Q: What is the target?

A: It is a bacterial Hpt domain-containing protein. The site in question is mostly helical, with hydrophobic side chains among acidic and polar ones.

Q: Here is the target sequence: MSSEIIDLDILNELKEIMEDDFDELIETFIDDGQKQVDDLRVAIDASIAPDIRRIAHTLKGSSANLGANALSETCKVLEHDAAEDNLSDANNQYEKIKNAYEAVKASLAENF

And here is the starting design, an 80-residue minibinder: SRREKRKVERILERLHRRGVRDPRRLTTIKVILYQLLILERREGGGLSVEELKEIFREAAEEAGLDVSDDIIDAIFAEFV

Predicted complex (target, then binder):
């Protein structure tokens, strides 16, 4: 269950080897991630598929870096749909992404 | 460790000189390199350079990072 939200074993090993760089990685993820979730809402409201695809792609990559596999997979689905100009499920996928991002953020705050 | 961190920093500096300047791409590369160093600790140095390159390619694809073979070769020129 906890590994679906975030892989704490990988993060603890990264923390050990990255030293000061780890804190910067976490802080940047949280700051950038919040903006990406906010921008994603705007892009979906405007139905701009290229922007949706680009934002989802970026959050997919940054969440994969942290072992946040559930968040990354949800971003991948929206990225794929937007790349095919299929926005019919975009609001549902946004809510999944937002909820997964909040769960990742809460887990990071609790453990780091 | 400081030695591992300096190795990663040297690689990133070389990539910057080769035109890899996007901070998000560099951060993703940095994280993958640290993941490879962790894997090498566990394997006791039993992975060849070619195996490490392939693991890097798989991790890069998973993270949505598009890197050429030339850039991968540059990364691993000093990874040993």
């Amino acid at each position: 269950m906890s590994s679906e939200i975030i892989d704490l074993d990988i993060l603890n090993e990264l923390k050990e080897i990255m030293e000061d760089d780890f804190d910067e990685l976490i802080e940047t993820f949280i700051d950038d991630g919040q903006k990406q979730v906010d921008d994603l809402r705007v892009a979906i409201d405007a139905s701009i598929a290229p922007d949706i695809r680009r934002i989802a792609h970026t959050l997919k990559g940054s969440s994969a870096n942290l072992g946040a596999n559930a968040l990354s997979e949800t971003c991948k689905v929206l990225e794929h749909d937007a790349a095919e100009d299929n926005l019919s499920d975009a609001n549902n996928q946004y809510e999944k992404i937002k909820n997964a991002y909040e769960a990742v953020k809460a887990s990071l705050a609790e453990n780091f | 460790s400081r030695r591992e961190k300096r190795k990663v920093e040297r690689i990133l500096e070389r990539l910057h000189r080769r035109g890899v300047r996007d901070p998000r791409r560099l951060t993703t590369i940095k994280v993958i390199l640290y993941q490879l160093l962790i894997l090498e600790r566990r394997e006791g140095g039993g992975l060849s350079v070619e195996e490490l390159k392939e693991i890097f390619r798989e991790a890069a694809e998973e993270a949505g990072l598009d890197v050429s073979d030339d850039i991968i070769d540059a990364i691993f020129a000093e990874f040993v």

How certain are the comparisons?

A: The structures and binding effects are all computed, not measured, and may be mistaken.

Q: What does the binder substitution Tyr34Leu do?

A: Predicted affinity falls. In the binder's second helix, Tyr34 rests against the target's Ile17 and Met18. Leucine keeps both and reaches the target's Leu14, but binder Leu37 loses target Ile17. A branched side chain may fit this surface less well than a flat ring.

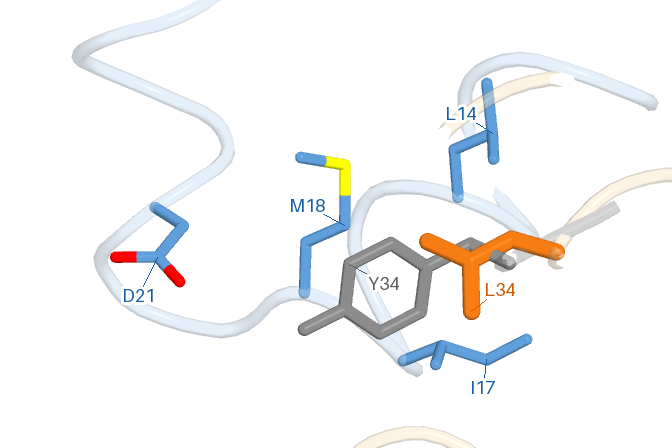
Tyr34Leu near target Leu14, Ile17, Met18 and Asp21, with the old side chain gray, the new one orange and target residues blue. Each close-up shows one of several predicted models, with close polar atoms joined by dashes; some don't hold up in repeat predictions, and the text doesn't count them.

Q: What about Lys30Leu, Arg42Leu and Gly64Val together?

A: This candidate is far inferior by the score, and no reliable complex emerges. The leucines cannot form the original salt bridges to the target's Asp21 and Glu13. Valine also restricts a loop whose backbone hydrogen-bonded to target His57. Any of these could be responsible.

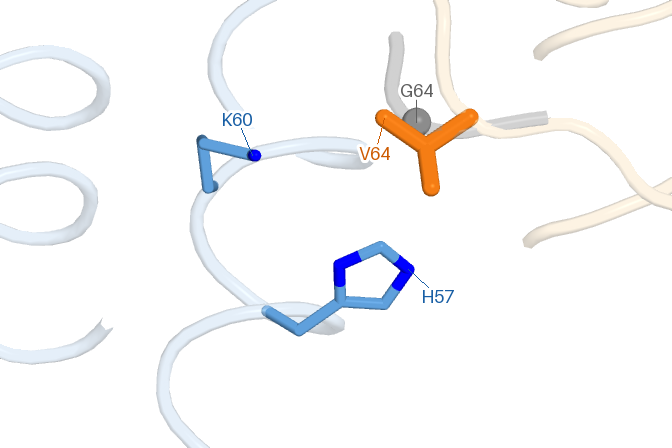
Gly64Val with target His57 and Lys60.

Q: And Thr28Ser with Val31Pro?

A: Predicted affinity falls steeply. Both lie in the second helix. Serine loses threonine's hydrogen bond to target Asn65, while proline keeps valine's contact with target Leu25 but not Asn65. Proline may also distort the helix, though its effect is not isolated.

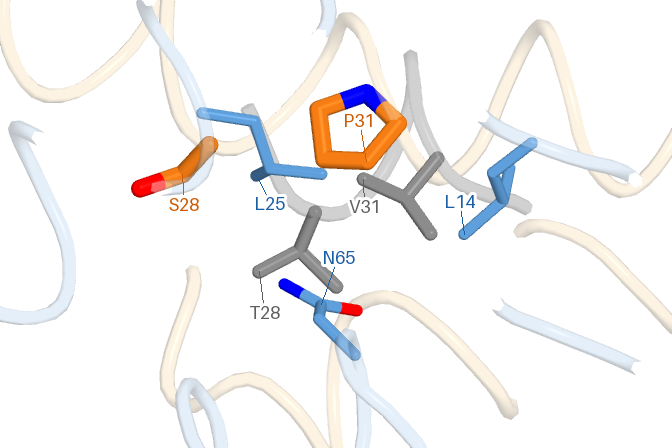
Val31Pro and Thr28Ser with target Leu14, Leu25 and Asn65.

Q: How do Lys5Gln, Arg42Lys and Ala63Tyr fare?

A: The score is essentially unchanged. In the first helix, Gln5 trades a salt bridge with target Asp21 for a hydrogen bond to the backbone of target Met18. Binder Lys42 preserves the bridge to target Glu13, and Tyr63, like alanine, only grazes the target. The starting design stays.

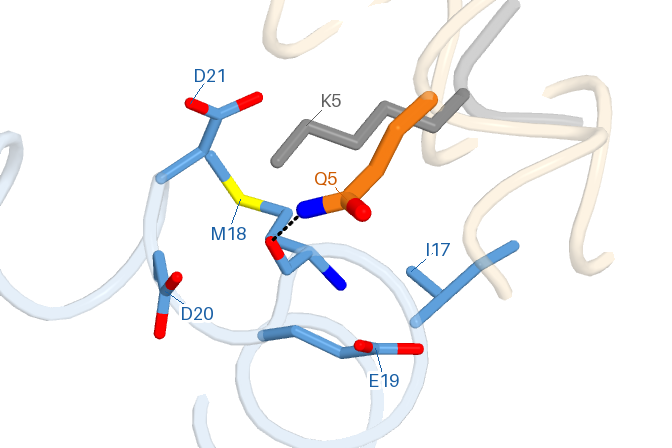
Lys5Gln with target Ile17, Met18 and Asp21.

Q: What follows from Glu4Ser, Arg24Tyr and Ile38Gln?

A: There is a large fall in predicted affinity. Binder Tyr24 extends arginine's contact with target Thr58 to Asp32 and Ser62. However, binder Ser4 lets go of target Ile17, and Gln38 loses isoleucine's contact with target Leu14. Poorer coverage of these hydrophobic residues plausibly outweighs the gains.

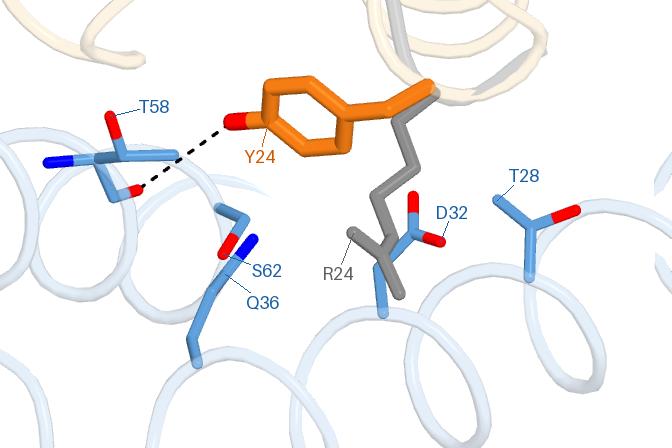
Arg24Tyr with target Asp32, Thr58 and Ser62, the old binder laid onto the new pose.

Q: What about Tyr34His alone?

A: Predicted affinity drops sharply, and the binder's placement becomes uncertain. Histidine retains a ring but is smaller and more polar, probably a poor match for the target's Ile17 and Met18.

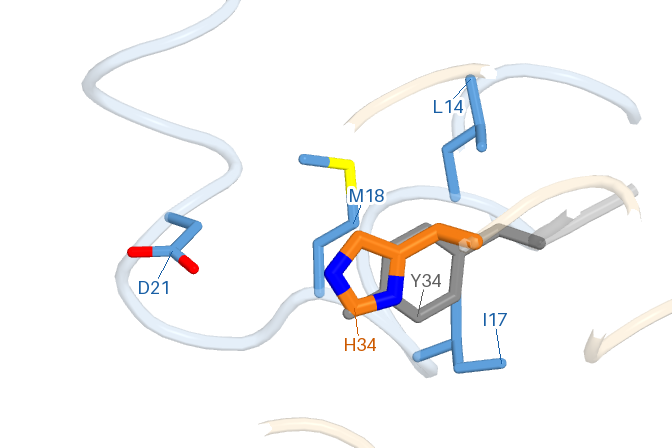
Tyr34His with target Leu14, Ile17, Met18 and Asp21.

Q: And Glu62Lys?

A: Predicted affinity rises, making this the best design so far. In the binder's third helix, glutamate only brushed target Ala64, whereas lysine hydrogen-bonds to target Asn69. The charge reversal may also suit this acidic protein.

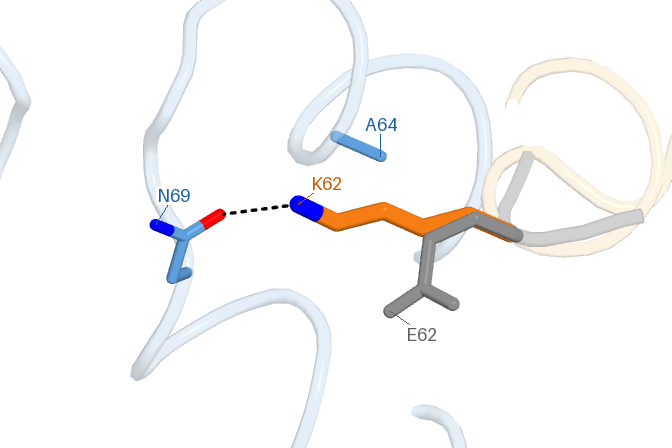
Glu62Lys with target Ala64 and Asn69.

Q: What does Tyr34Phe do on that background?

A: The score holds about level, so it is not adopted. Phenylalanine covers the target's Ile17 and Met18 as tyrosine does. Alongside the leucine and histidine results, this suggests that the large hydrophobic ring matters and the hydroxyl is dispensable.

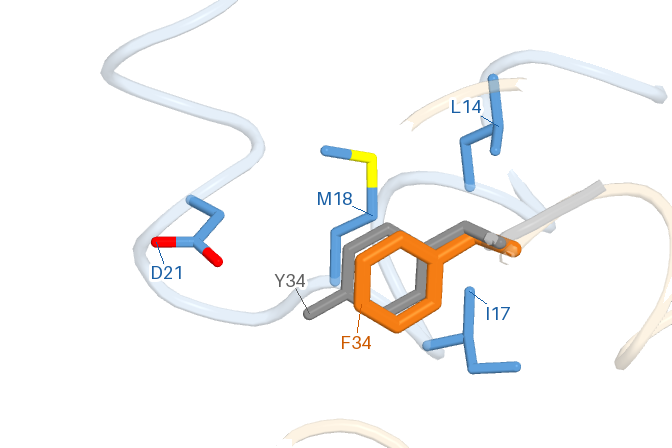
Tyr34Phe with target Leu14, Ile17, Met18 and Asp21.

Q: How about Glu9His with Gly64Ser?

A: The pair is superior by the score, and both carry forward. In the first helix, His9 replaces a negative charge near target Asp21 with a hydrogen bond to it. In the loop, Ser64 lies against target His57 and hydrogen-bonds to the backbone there and at target Gly61. Either could drive the gain, which comes despite binder Thr28 and Lys30 losing their bonds to target Asn65 and Asp21, respectively.

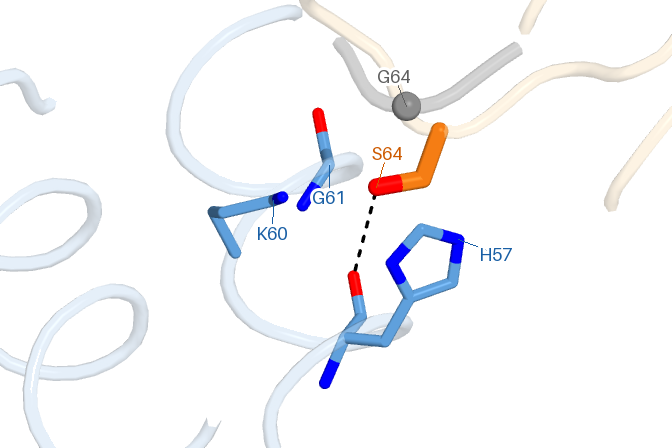
Gly64Ser with target His57, Lys60 and Gly61.

Q: What happens with Thr27Glu, Tyr34Phe and Gln35Lys?

A: Predicted affinity rises, and this becomes the best design so far. Binder Glu27 settles against target Leu25 and Thr28, where threonine made little contact. Binder Lys35 keeps glutamine's hydrogen bond to the backbone of target Asn65 and adds packing against target Leu14. Binder Phe34 gives up a hydrogen bond to target Asp21 but keeps its hydrophobic partners. Since Tyr34Phe alone was neutral earlier, the longer side chains at 27 and 35 are the likelier contributors.

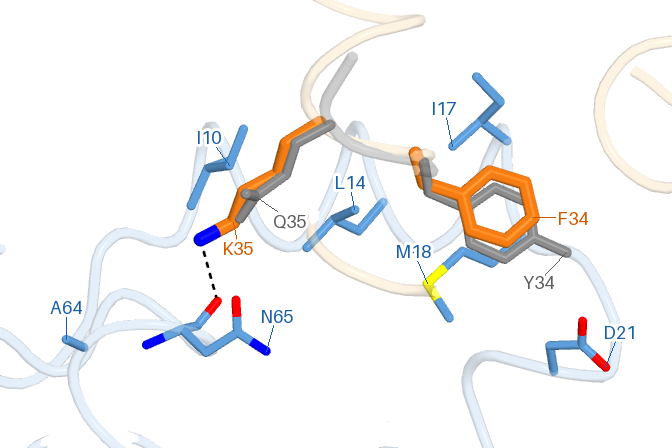
Tyr34Phe and Gln35Lys with target Leu14, Ile17, Met18 and Asn65.

Q: And Arg24Gly with Glu27Gln?

A: Predicted affinity barely moves, so neither is kept. Glycine gives up arginine's packing against target Thr28 and its salt bridge to target Asp32, while glutamine holds only target Leu25. The lost contacts appear to contribute little.

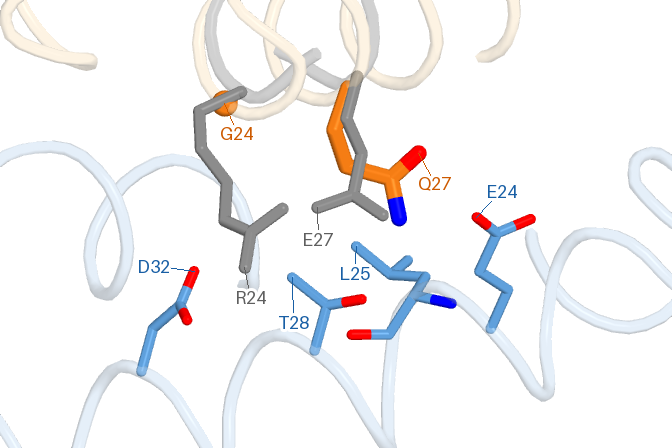
Glu27Gln and Arg24Gly with target Leu25, Thr28 and Asp32.

Q: What comes of Lys5Ser, Phe34Leu and Ser64Phe?

A: The candidate is much inferior by the score, with no dependable binding arrangement. It removes the charge pairing binder position 5 with target Asp21, takes away the ring at 34, and puts bulk where serine met the target's backbone. Leucine at 34 was already unfavorable alone, but the shares here cannot be separated.

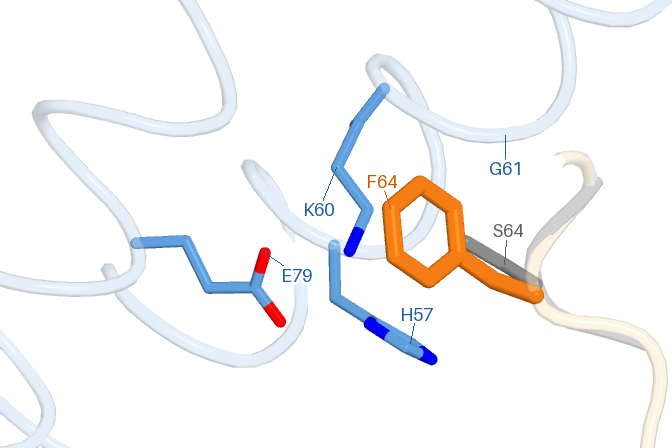
Ser64Phe with target His57, Lys60 and Gly61, the variant laid onto the earlier design's pose.

Q: What about Glu4Asp and Lys30Met?

A: Predicted affinity stays about the same, and the best design so far stands. Binder Asp4 still touches target Ile17. Binder Lys30 had regained its salt bridge to target Asp21, and methionine keeps only the packing. Binder Lys5 and Arg41 lose their bridges too, suggesting that these charge pairs are not essential.

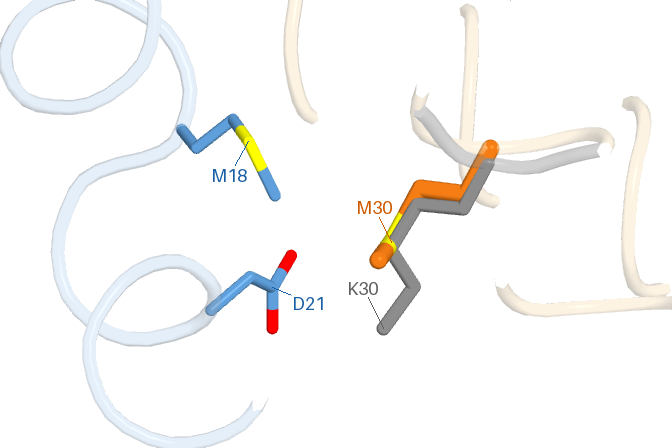
Lys30Met with target Met18 and Asp21.

Q: How do Glu4Trp, Phe34His and Lys35Ser compare?

A: Predicted affinity falls a long way. Despite its size, binder Trp4 scarcely reaches target Ile17. Binder Ser35 nearly loses target Leu14 and drops the bond to target Asn65. Binder His34 still meets target Ile17 and Met18, but its earlier result suggests that a polar ring serves poorly there.

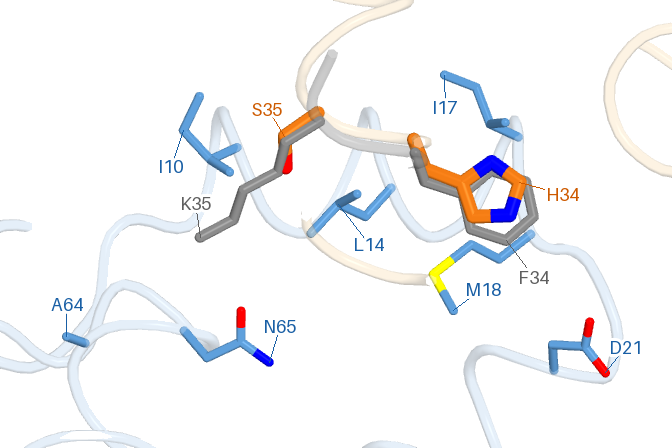
Phe34His and Lys35Ser with target Leu14, Ile17, Met18 and Asn65.

Q: And Glu4Tyr, Val31Glu and Ile32Ser?

A: By the score, they are greatly inferior. Binder Tyr4 keeps target Ile17, and Ser32, like isoleucine, only skims target Asn65. Binder Glu31 gains a hydrogen bond to that asparagine but brings a charge against target Leu25, from which binder Glu27 withdraws. That charge may be costly, although it is not tested alone.

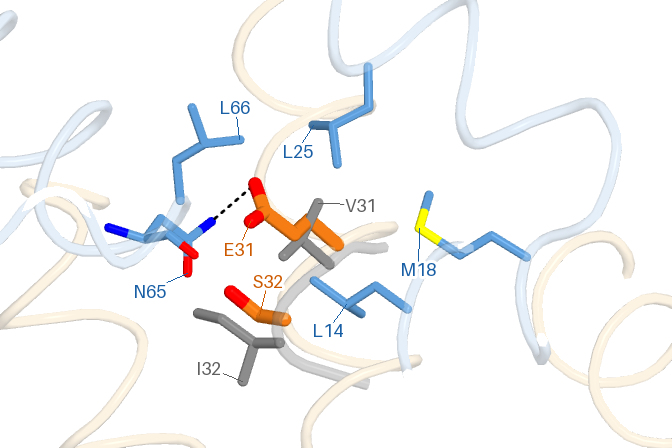
Val31Glu and Ile32Ser with target Leu14, Leu25 and Asn65.

Q: What do Val31Ile and Phe34Tyr give?

A: Predicted affinity falls. Binder Ile31 keeps target Leu25 and Asn65, and Tyr34 regains its hydrogen bond to target Asp21, but binder Glu27 loses target Leu25 and Thr28. As tyrosine and phenylalanine were interchangeable earlier, crowding by the larger isoleucine is a reasonable but unproven explanation.

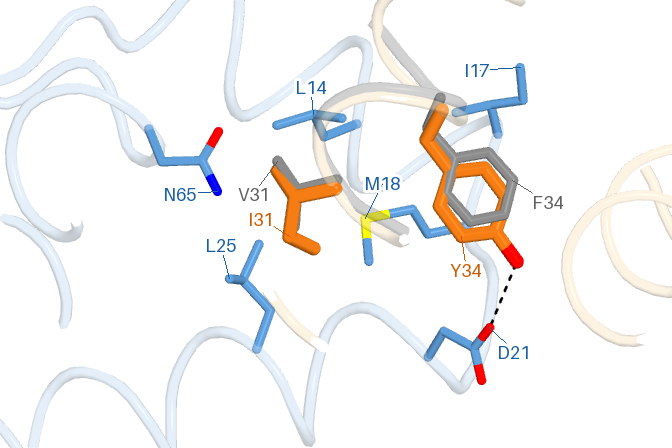
Phe34Tyr and Val31Ile with target Ile17, Met18, Asp21, Leu25 and Asn65.

Q: Which design is best overall?

A: The one carrying Glu9His, Thr27Glu, Tyr34Phe, Gln35Lys, Glu62Lys and Gly64Ser. It is far superior to the start by the score, with a confidently predicted interface, although Lys62's hydrogen bond is no longer among its contacts.

Its sequence is: SRREKRKVHRILERLHRRGVRDPRRLETIKVILFKLLILERREGGGLSVEELKEIFREAAEKASLDVSDDIIDAIFAEFV

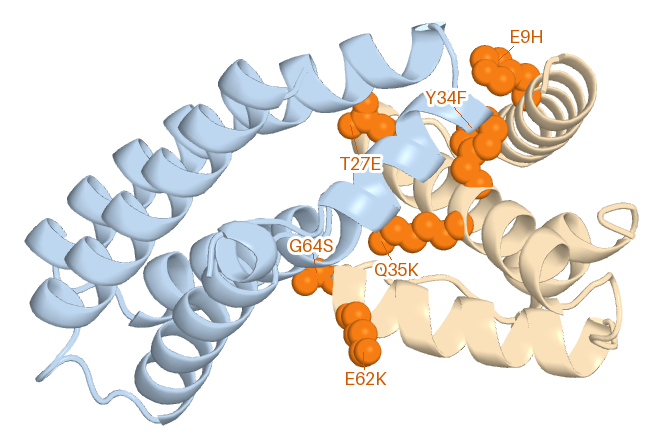
The whole final complex, with the target pale blue, the binder pale orange and side chains that differ from the start as orange spheres.

Q: What does this target want from a binder?

A: The predictions favor a helix covering the target's Leu14, Ile17, Met18 and Leu25. The clearest preference is for phenylalanine or tyrosine at binder position 34. Around it, the best design has compact Val31, hydrophobic Leu37 and Ile38, and longer side chains at 27 and 35 that reach the target's leucines.

At the edges, the predictions favor lysine over glutamate at binder position 62. They also favor His9, facing target Asp21, together with a small hydrogen-bonding Ser64 by the target's backbone. The salt bridges from binder positions 5, 24 and 30 appear more negotiable.

The clearest things to avoid are leucine and histidine at binder position 34. On evidence from combined substitutions only, the predictions also disfavor proline, glutamate or isoleucine at 31, serine at 35, glutamine at 38, and valine or phenylalanine at 64.